# Fitting a nanobody to an IrrE N-terminal-like domain

A protein surface that mixes hydrophobic, polar and charged groups poses a double problem: a binder must cover the greasy parts closely while making up for the water it strips from the rest. The surface here belongs to an IrrE N-terminal-like domain-containing protein from Oscillospiraceae. All structures and binding outcomes below are predicted, and none is measured.

Target sequence: MDATSLLVELYCQAYADGISVFSRYPVGELGAATIEMNGRYAVFIDDEQFGTAADELCALAHECGHVHTGATHAVASPYDLIERHEYRADRWAIHQLLPPERLQKALGSGGECWQLAEELGLPQHFICKAIDLYRAEGRLQ

Starting nanobody: QVQLVESGGGLVQAGGSLRLSCAASGSLSNIKEMGWYRQAPGKQRELVAAIVKGGPLVYADSVKGRFTLSRDNAKNTVYLQMNSLKPEDTAVYYCNVLMTPEYWGQGTQVTVSS

Predicted structure:
Amino acid sequence: MDATSLLVELYCQAYADGISVFSRYPVGELGAATIEMNGRYAVFIDDEQFGTAADELCALAHECGHVHTGATHAVASPYDLIERHEYRADRWAIHQLLPPERLQKALGSGGECWQLAEELGLPQHFICKAIDLYRAEGRLQ
Amino acid sequence: QVQLVESGGGLVQAGGSLRLSCAASGSLSNIKEMGWYRQAPGKQRELVAAIVKGGPLVYADSVKGRFTLSRDNAKNTVYLQMNSLKPEDTAVYYCNVLMTPEYWGQGTQVTVSS
């Protein structure tokens, strides 16, 4: 259940899903990117830009979200299309790493995002996004 | 069908280095991941480093920057180069191959003295 083990599992799942993952690949300030070519998907991830396994895990899940939702961008995509694609990728990543029942259970012990992040072993910003998402979906109190 | 032989453990002073190796033999198709776990006395076994099919490398946060995992495909051997060792790295280190069924080495003791 720790982020390091989840990261190995997610890399394994990406391979099983036919996603080519190129790790230790410099992609500039993006840190990670997803490219579609001829119906196949490649994910590039510069693992040195992430300070922890938890940060890398969330970045990888986000990129896998682009593959699984088909929400990729062309360079000239309109801003509001890009925003919707990023939302769909985040939604997929949140459902993958933090199912609503797992978050609801942690909320039952109480606490703020930073306390939940410590308990769940995920970055605080990811937890906050997940709470906002699931409340908007009616999955939480 | 798969046998794993670990070597390279031992006693070392803090700040020192060791190189562990794990030689695999048998049918090695369908490997999902190869790597190293460790278990200190009274603690749960934890992932140290793994290489996933397709090439990604994963390190535990506590060893990132100090340990380097590599693989020699010609010899079916993975290596863990452990630098800047700390007493907290003292554990039994196990080679692991994730496939069906999963395989584990017998373990090699690493002891880091202060």
């Amino acid at each position: 259940m720790d982020a390091t083990s989840l990261l190995v599992e997610l890399y394994c799942q990406a391979y099983a899903d036919g996603i080519s993952v190129f790790s230790r690949y410099p992609v500039g300030e993006l840190g990670a990117a997803t490219i579609e070519m001829n119906g196949r998907y490649a994910v590039f991830i510069d693992d040195e830009q992430f300070g922890t396994a938890a940060d890398e895990l969330c970045a990888l899940a986000h990129e896998c979200g682009h593959v699984h939702t088909g929400a990729t961008h062309a360079v000239a995509s309109p801003y509001d299309l890009i925003e919707r694609h990023e939302y769909r990728a985040d939604r997929w990543a949140i459902h993958q790493l933090l199912p609503p029942e797992r978050l609801q259970k942690a909320l039952g012990s109480g606490g703020e995002c930073w306390q939940l992040a410590e308990e769940l072993g995920l970055p605080q910003h990811f937890i906050c996004k997940a709470i906002d998402l699931y409340r908007a979906e009616g999955r939480l109190q | 069908q798969v046998q794993l032989v670990e070597s390279g453990g031992g006693l070392v002073q803090a700040g020192g280095s060791l190189r562990l190796s794990c030689a695999a033999s048998g049918s090695l198709s369908n490997i999902k991941e190869m790597g190293w776990y460790r278990q200190a006395p009274g603690k749960q076994r934890e992932l140290v480093a793994a290489i996933v099919k397709g090439g990604p490398l994963v390190y535990a946060d506590s060893v990132k920057g100090r340990f380097t995992l590599s693989r020699d495909n010609a010899k079916n051997t993975v290596y863990l180069q452990m630098n800047s060792l700390k007493p907290e790295d003292t554990a039994v280190y196990y080679c692991n191959v994730l496939m069906t069924p999963e395989y584990w080495g017998q373990g090699t003791q690493v002891t880091v003295s202060s």

Numbering runs sequentially along each chain, without an antibody scheme. Residues belong to the binder unless marked as the target's. Each step modifies the current lead, initially the starting nanobody.

## Step 1: p.Pro101Gly

With p.Pro101Gly in CDR3, the design comes out far behind in the prediction and is dropped. Pro101 has no stable target contact, yet the variant cannot be placed reliably. The contacts do not explain this.

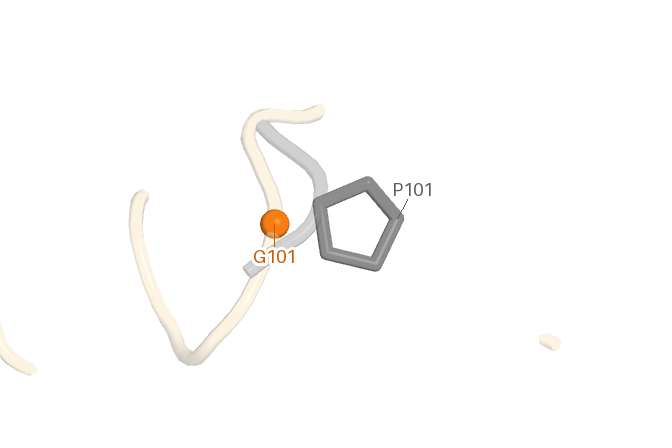
Close-up of p.Pro101Gly overlaid on the earlier pose, with the old side chain gray, the new orange, and no target residues (otherwise blue) near enough to draw. The close-ups each come from a single predicted structure, whose polar contacts are dashed; a bond that most other predictions lack is treated as absent in the text.

## Step 2: p.Val52Ala and p.Leu98Tyr

Combining p.Val52Ala in CDR2 with p.Leu98Tyr in CDR3 gives a large predicted loss, so neither is kept. Val52 rests against target Tyr11 and Cys12, while Leu98 makes no consistent contact. The variant has no dependable binding mode. Alanine may leave a hydrophobic gap, though the tyrosine could also be responsible.

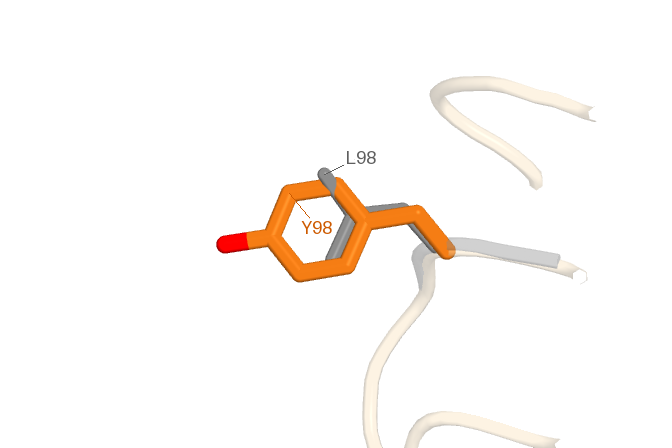
The p.Leu98Tyr replacement on the earlier pose, with no target residue in range.

## Step 3: p.Gly54Ser and p.Pro56Glu

The CDR2 variant carrying p.Gly54Ser and p.Pro56Glu is expected to be a much weaker binder and is set aside. Originally Gly54 grazes target Tyr15 and Pro56 lies against target Tyr11; afterwards the docking is uncertain. A carboxylate may be a poor substitute for proline's nonpolar contact with the ring.

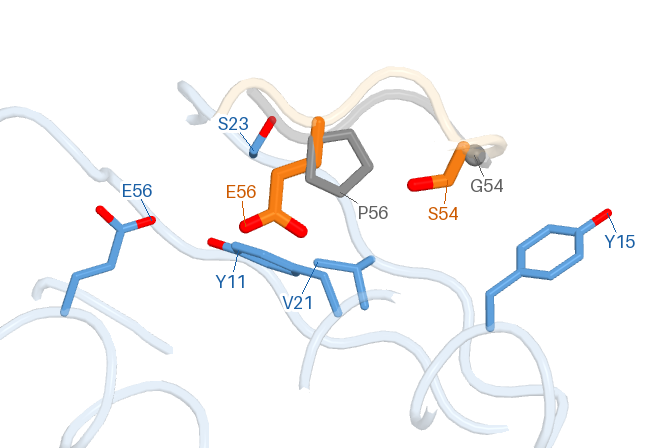
Overlay of p.Pro56Glu and p.Gly54Ser on the earlier pose, near target Tyr11, Tyr15 and Glu56.

## Step 4: p.Pro56Arg and p.Tyr59Arg

The modelled interface deteriorates with p.Pro56Arg and p.Tyr59Arg in CDR2, and the current lead stands. Arg56 keeps the contact with target Tyr11, adds a hydrogen bond to it, reaches target Ser23 and forms a salt bridge with target Asp47. Position 59 skims target Thr4 either way. These apparently favorable contacts leave the loss unexplained.

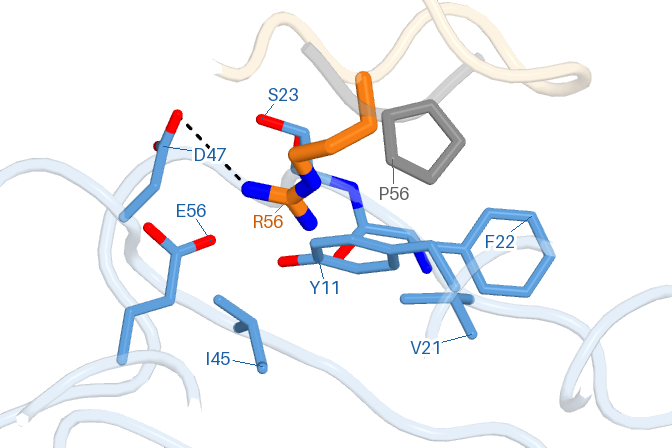
The p.Pro56Arg replacement among target residues including Tyr11, Ser23 and Asp47.

## Step 5: p.Asn30Gly, p.Gly54Gln and p.Pro56Ala

Together, p.Asn30Gly in CDR1 and p.Gly54Gln and p.Pro56Ala in CDR2 fall far behind in the prediction and are discarded. Beforehand, Asn30 has no lasting contact, Gly54 brushes target Tyr15 and Pro56 meets target Tyr11. No convincing complex emerges afterwards, and no single replacement can be blamed.

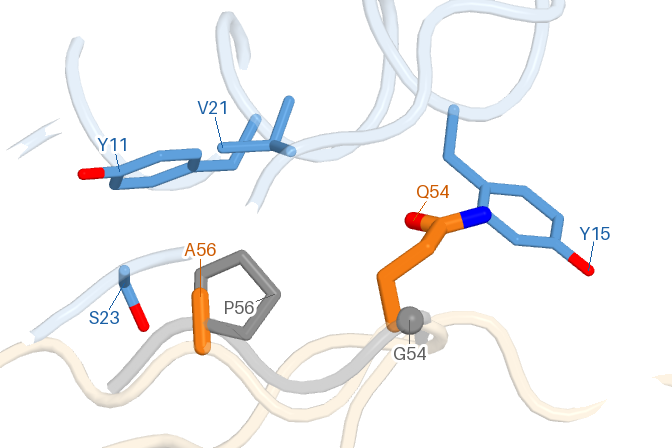
Overlay of p.Pro56Ala and p.Gly54Gln on the earlier pose, with target Tyr11, Tyr15, Val21 and Ser23.

## Step 6: p.Ser29Phe

The CDR1 replacement p.Ser29Phe brings a large predicted loss and is not retained. Ser29 does not consistently touch the target, and the variant's placement is unreliable. A bulky ring might disturb the loop, but the contacts offer no evidence.

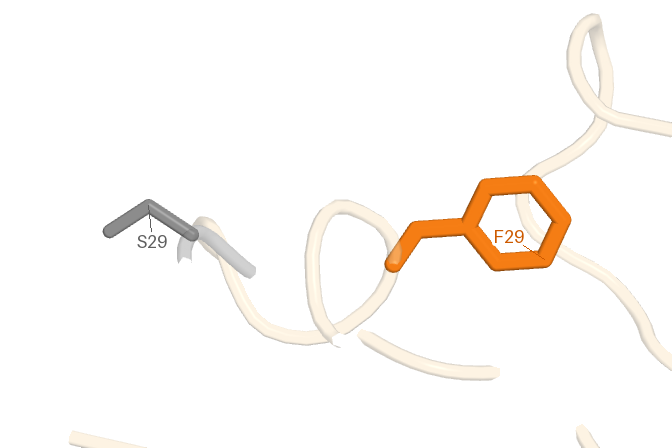
The p.Ser29Phe replacement on the earlier pose, with no target residue close enough to show.

## Step 7: p.Glu33Tyr and p.Lys53Arg

With p.Glu33Tyr in CDR1 and p.Lys53Arg in CDR2, the modelled interface improves, and this design becomes the current lead. Tyr33 covers target Val8 as glutamate did, plausibly giving that hydrophobic residue a more suitable, uncharged neighbor. Arg53 preserves lysine's packing against target Tyr15 and adds a hydrogen bond to it. Either change could account for the gain.

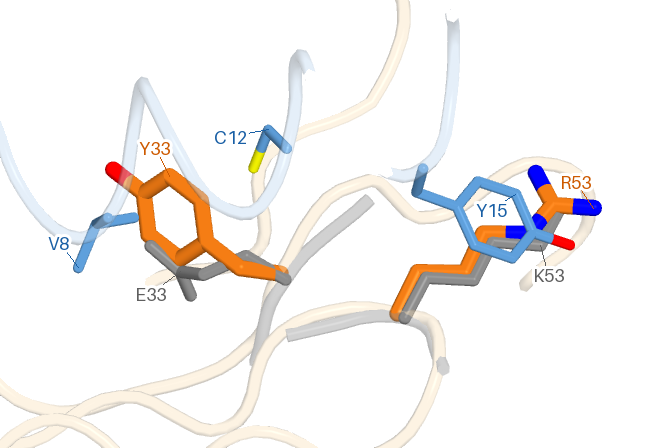
The p.Glu33Tyr and p.Lys53Arg replacements beside target Val8, Cys12 and Tyr15.

## Step 8: p.Arg53Pro and p.Gly54Gln

Introducing p.Arg53Pro and p.Gly54Gln into CDR2 yields what is expected to be a much weaker binder, so the current lead stays. Pro53 gives up arginine's hold on target Tyr15, which instead meets Val52 and Gln54 and hydrogen-bonds to the Gln54 backbone. Ala50 reaches target Val8 and Pro56 reaches target Ser23. However, Val52 leaves target Tyr11, and Lys64 loses its hydrogen bond to the backbone of target Asp47. The loop appears to settle less favorably.

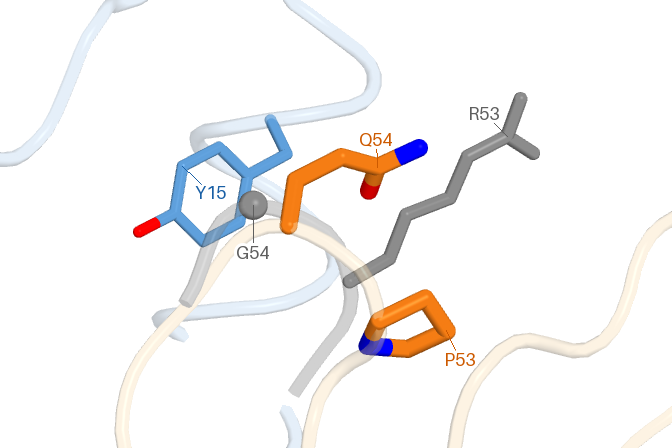
The p.Gly54Gln and p.Arg53Pro replacements beside target Tyr15.

## Step 9: p.Ile31Phe

The p.Ile31Phe variant comes out behind in the prediction and is dropped. Neither side chain at this CDR1 position holds a target contact, so the effect is probably indirect. Asp61 gains packing against target Ala53, but Glu46 approaches the similarly negative target Asp2, and the bond from Lys64 to the backbone of target Asp47 disappears.

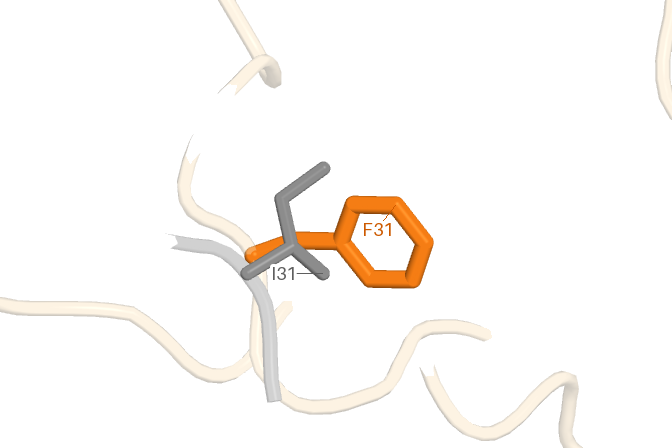
The p.Ile31Phe replacement, with no target residue within drawing range.

## Step 10: p.Arg53Pro, p.Gly54Gln and p.Pro56Ala

The CDR2 combination of p.Arg53Pro, p.Gly54Gln and p.Pro56Ala produces a predicted gain and is carried forward. Pro53 lacks arginine's hydrogen bond but nestles against target Cys12 and Tyr15. Where glycine only grazed the surface, Gln54 lies against target Tyr15 and Ser20 and hydrogen-bonds to the backbone of target Ile19 and Val21. Ala56 keeps proline's contact with target Tyr11 while releasing target Val21, and the Gly55 backbone gains a hydrogen bond to target Arg24.

Only Ala56 separates this design from that of step 8, so it is decisive in this background. Removing the proline ring there may free the loop to seat its neighbors. Step 5 shows that Gln54 and Ala56 do not guarantee a gain in other company.

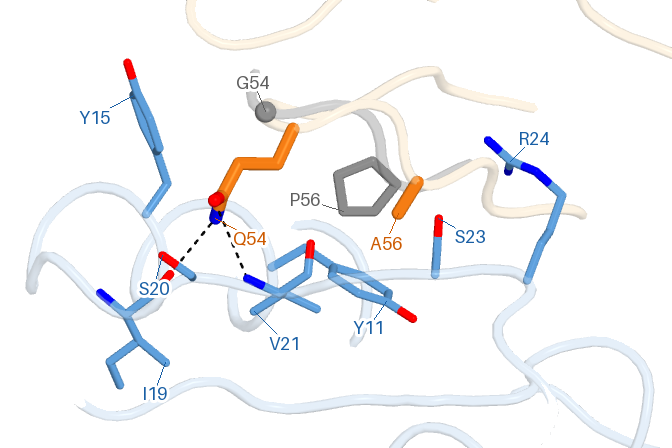
The p.Gly54Gln and p.Pro56Ala replacements with target Tyr11, Tyr15, Ile19, Ser20, Val21 and Arg24.

## Step 11: p.Val52Trp and p.Gln54Tyr

Making p.Val52Trp and p.Gln54Tyr in CDR2 leads to a large predicted loss, and both are rejected. Val52 fits against target Val8 and Tyr11, and Gln54 bonds to the target backbone, whereas the variant finds no trustworthy orientation. Tryptophan may be too large, and tyrosine cannot reproduce an amide's hydrogen-bonding pattern.

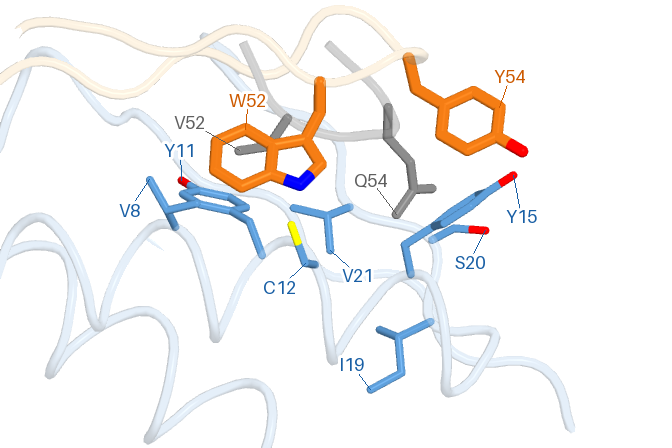
Overlay of p.Gln54Tyr and p.Val52Trp on the earlier pose, near target Val8, Tyr11, Tyr15, Ile19 and Val21.

## Step 12: p.Ala56Gly, p.Leu57Arg and p.Tyr59Phe

A design with p.Ala56Gly, p.Leu57Arg and p.Tyr59Phe in CDR2 is expected to be a weaker binder and is not kept. Gly56 loses target Tyr11 and merely brushes target Ser23. Arg57 puts positive charge near target Arg24, which leucine touched lightly, and the Gly55 bond to that residue vanishes. Phe59 still skims target Thr4 but no longer target Ala53. Lost packing and charge repulsion are both plausible causes.

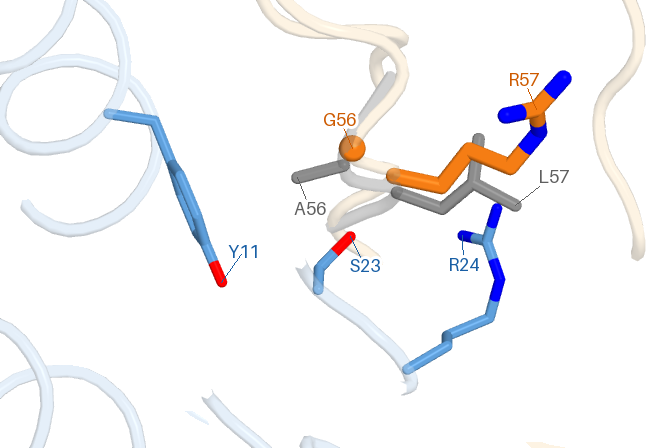
The p.Ala56Gly and p.Leu57Arg replacements with target Tyr11, Ser23 and Arg24.

## Step 13: p.Pro101Gly

On this background, p.Pro101Gly comes out about level in the prediction, leaving the current lead in place. Neither residue makes a stable target contact. The contrast with step 1 suggests that the remodelled interface tolerates this CDR3 change better.

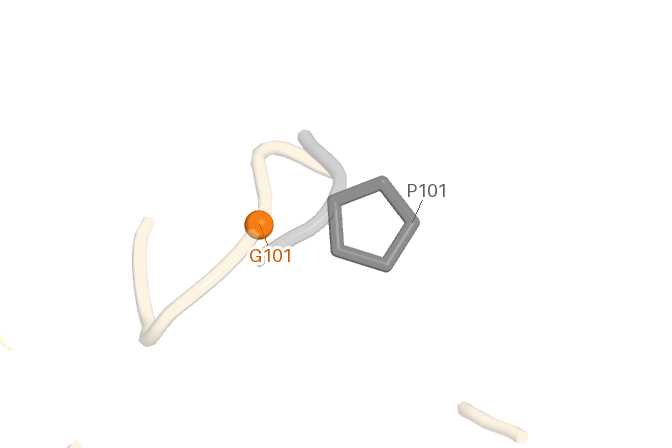
The p.Pro101Gly replacement, with no target residue near enough to appear.

## Step 14: p.Tyr33Arg, p.Val52Asn and p.Leu57Tyr

Under p.Tyr33Arg in CDR1 plus p.Val52Asn and p.Leu57Tyr in CDR2, the modelled interface deteriorates sharply, and none is adopted. Arg33 retains contact with target Val8 and Cys12, Tyr57 leans on target Arg24, and Ala50 reaches target Val8. Asn52, however, leaves target Val8 and scarcely meets target Tyr11. Pro53 parts from target Cys12, and the hydrogen bonds from Gln54 to target Val21 and from Gly55 to target Arg24 break. A polar residue at 52 may unseat the loop, although its effect is not isolated.

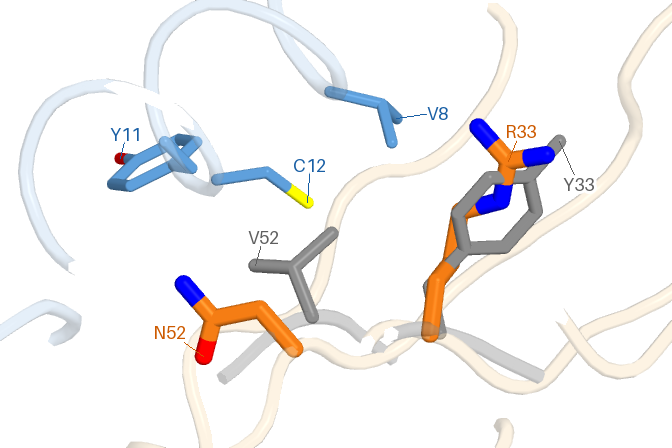
The p.Tyr33Arg and p.Val52Asn replacements with target Val8, Tyr11 and Cys12.

## Step 15: p.Leu98Val

With p.Leu98Val in CDR3, the design is expected to be a stronger binder and becomes the current lead. Neither side chain steadily touches the target, but Lys32 in CDR1 now forms a salt bridge with target Glu9 and rests against target Cys12. The shorter valine may let that loop move closer.

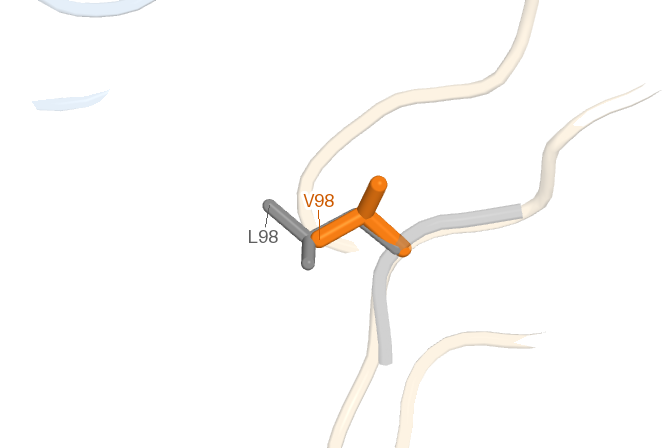
The p.Leu98Val replacement, with no target residue close enough to draw.

## The resulting design

The best design, from step 15, comes out far ahead of the start in the prediction and has a confidently modelled interface. It carries p.Glu33Tyr, p.Lys53Pro, p.Gly54Gln, p.Pro56Ala and p.Leu98Val.

Final sequence: QVQLVESGGGLVQAGGSLRLSCAASGSLSNIKYMGWYRQAPGKQRELVAAIVPQGALVYADSVKGRFTLSRDNAKNTVYLQMNSLKPEDTAVYYCNVVMTPEYWGQGTQVTVSS

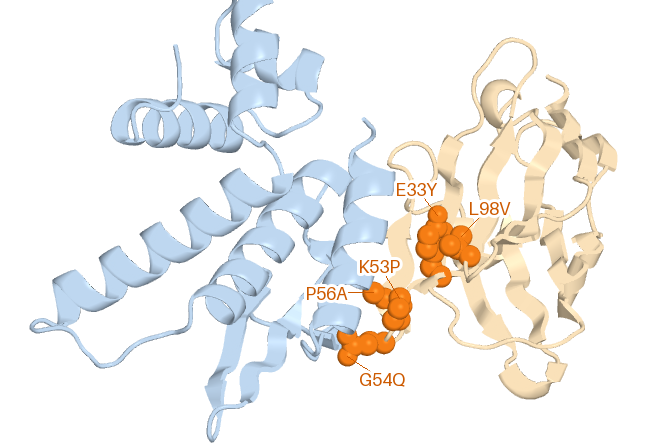
The whole final complex, with the target pale blue, the binder pale orange and side chains that differ from the start as orange spheres.

## What the predictions favor

The predictions favor largely nonpolar cover for the target helix bearing Thr4, Leu7, Val8, Tyr11, Cys12 and Tyr15. The binder supplies it through aromatic Tyr33, framework Leu47, and compact Val52, Pro53, Ala56 and Val58. Positions 53, 54 and 56 are best considered together, since Pro53 with Gln54 is favored alongside Ala56 but not Pro56.

Polar contacts surround this patch. Gln54 offers an amide beside the backbone of target Ile19 and Val21, the Gly55 backbone bonds to target Arg24, and positive Lys32 pairs with target Glu9, apparently helped by Val98. Framework Asp61 bonds to the backbone of target Ala53, and Lys64 to that of target Asp47 and Phe50.

The predictions disfavor designs with a smaller, much larger or polar residue at 52, charge or glycine at 56, or arginine at 57, although each comes bundled with other replacements. Phenylalanine at 29 or 31 is disfavored on its own, even though neither position normally holds a target contact.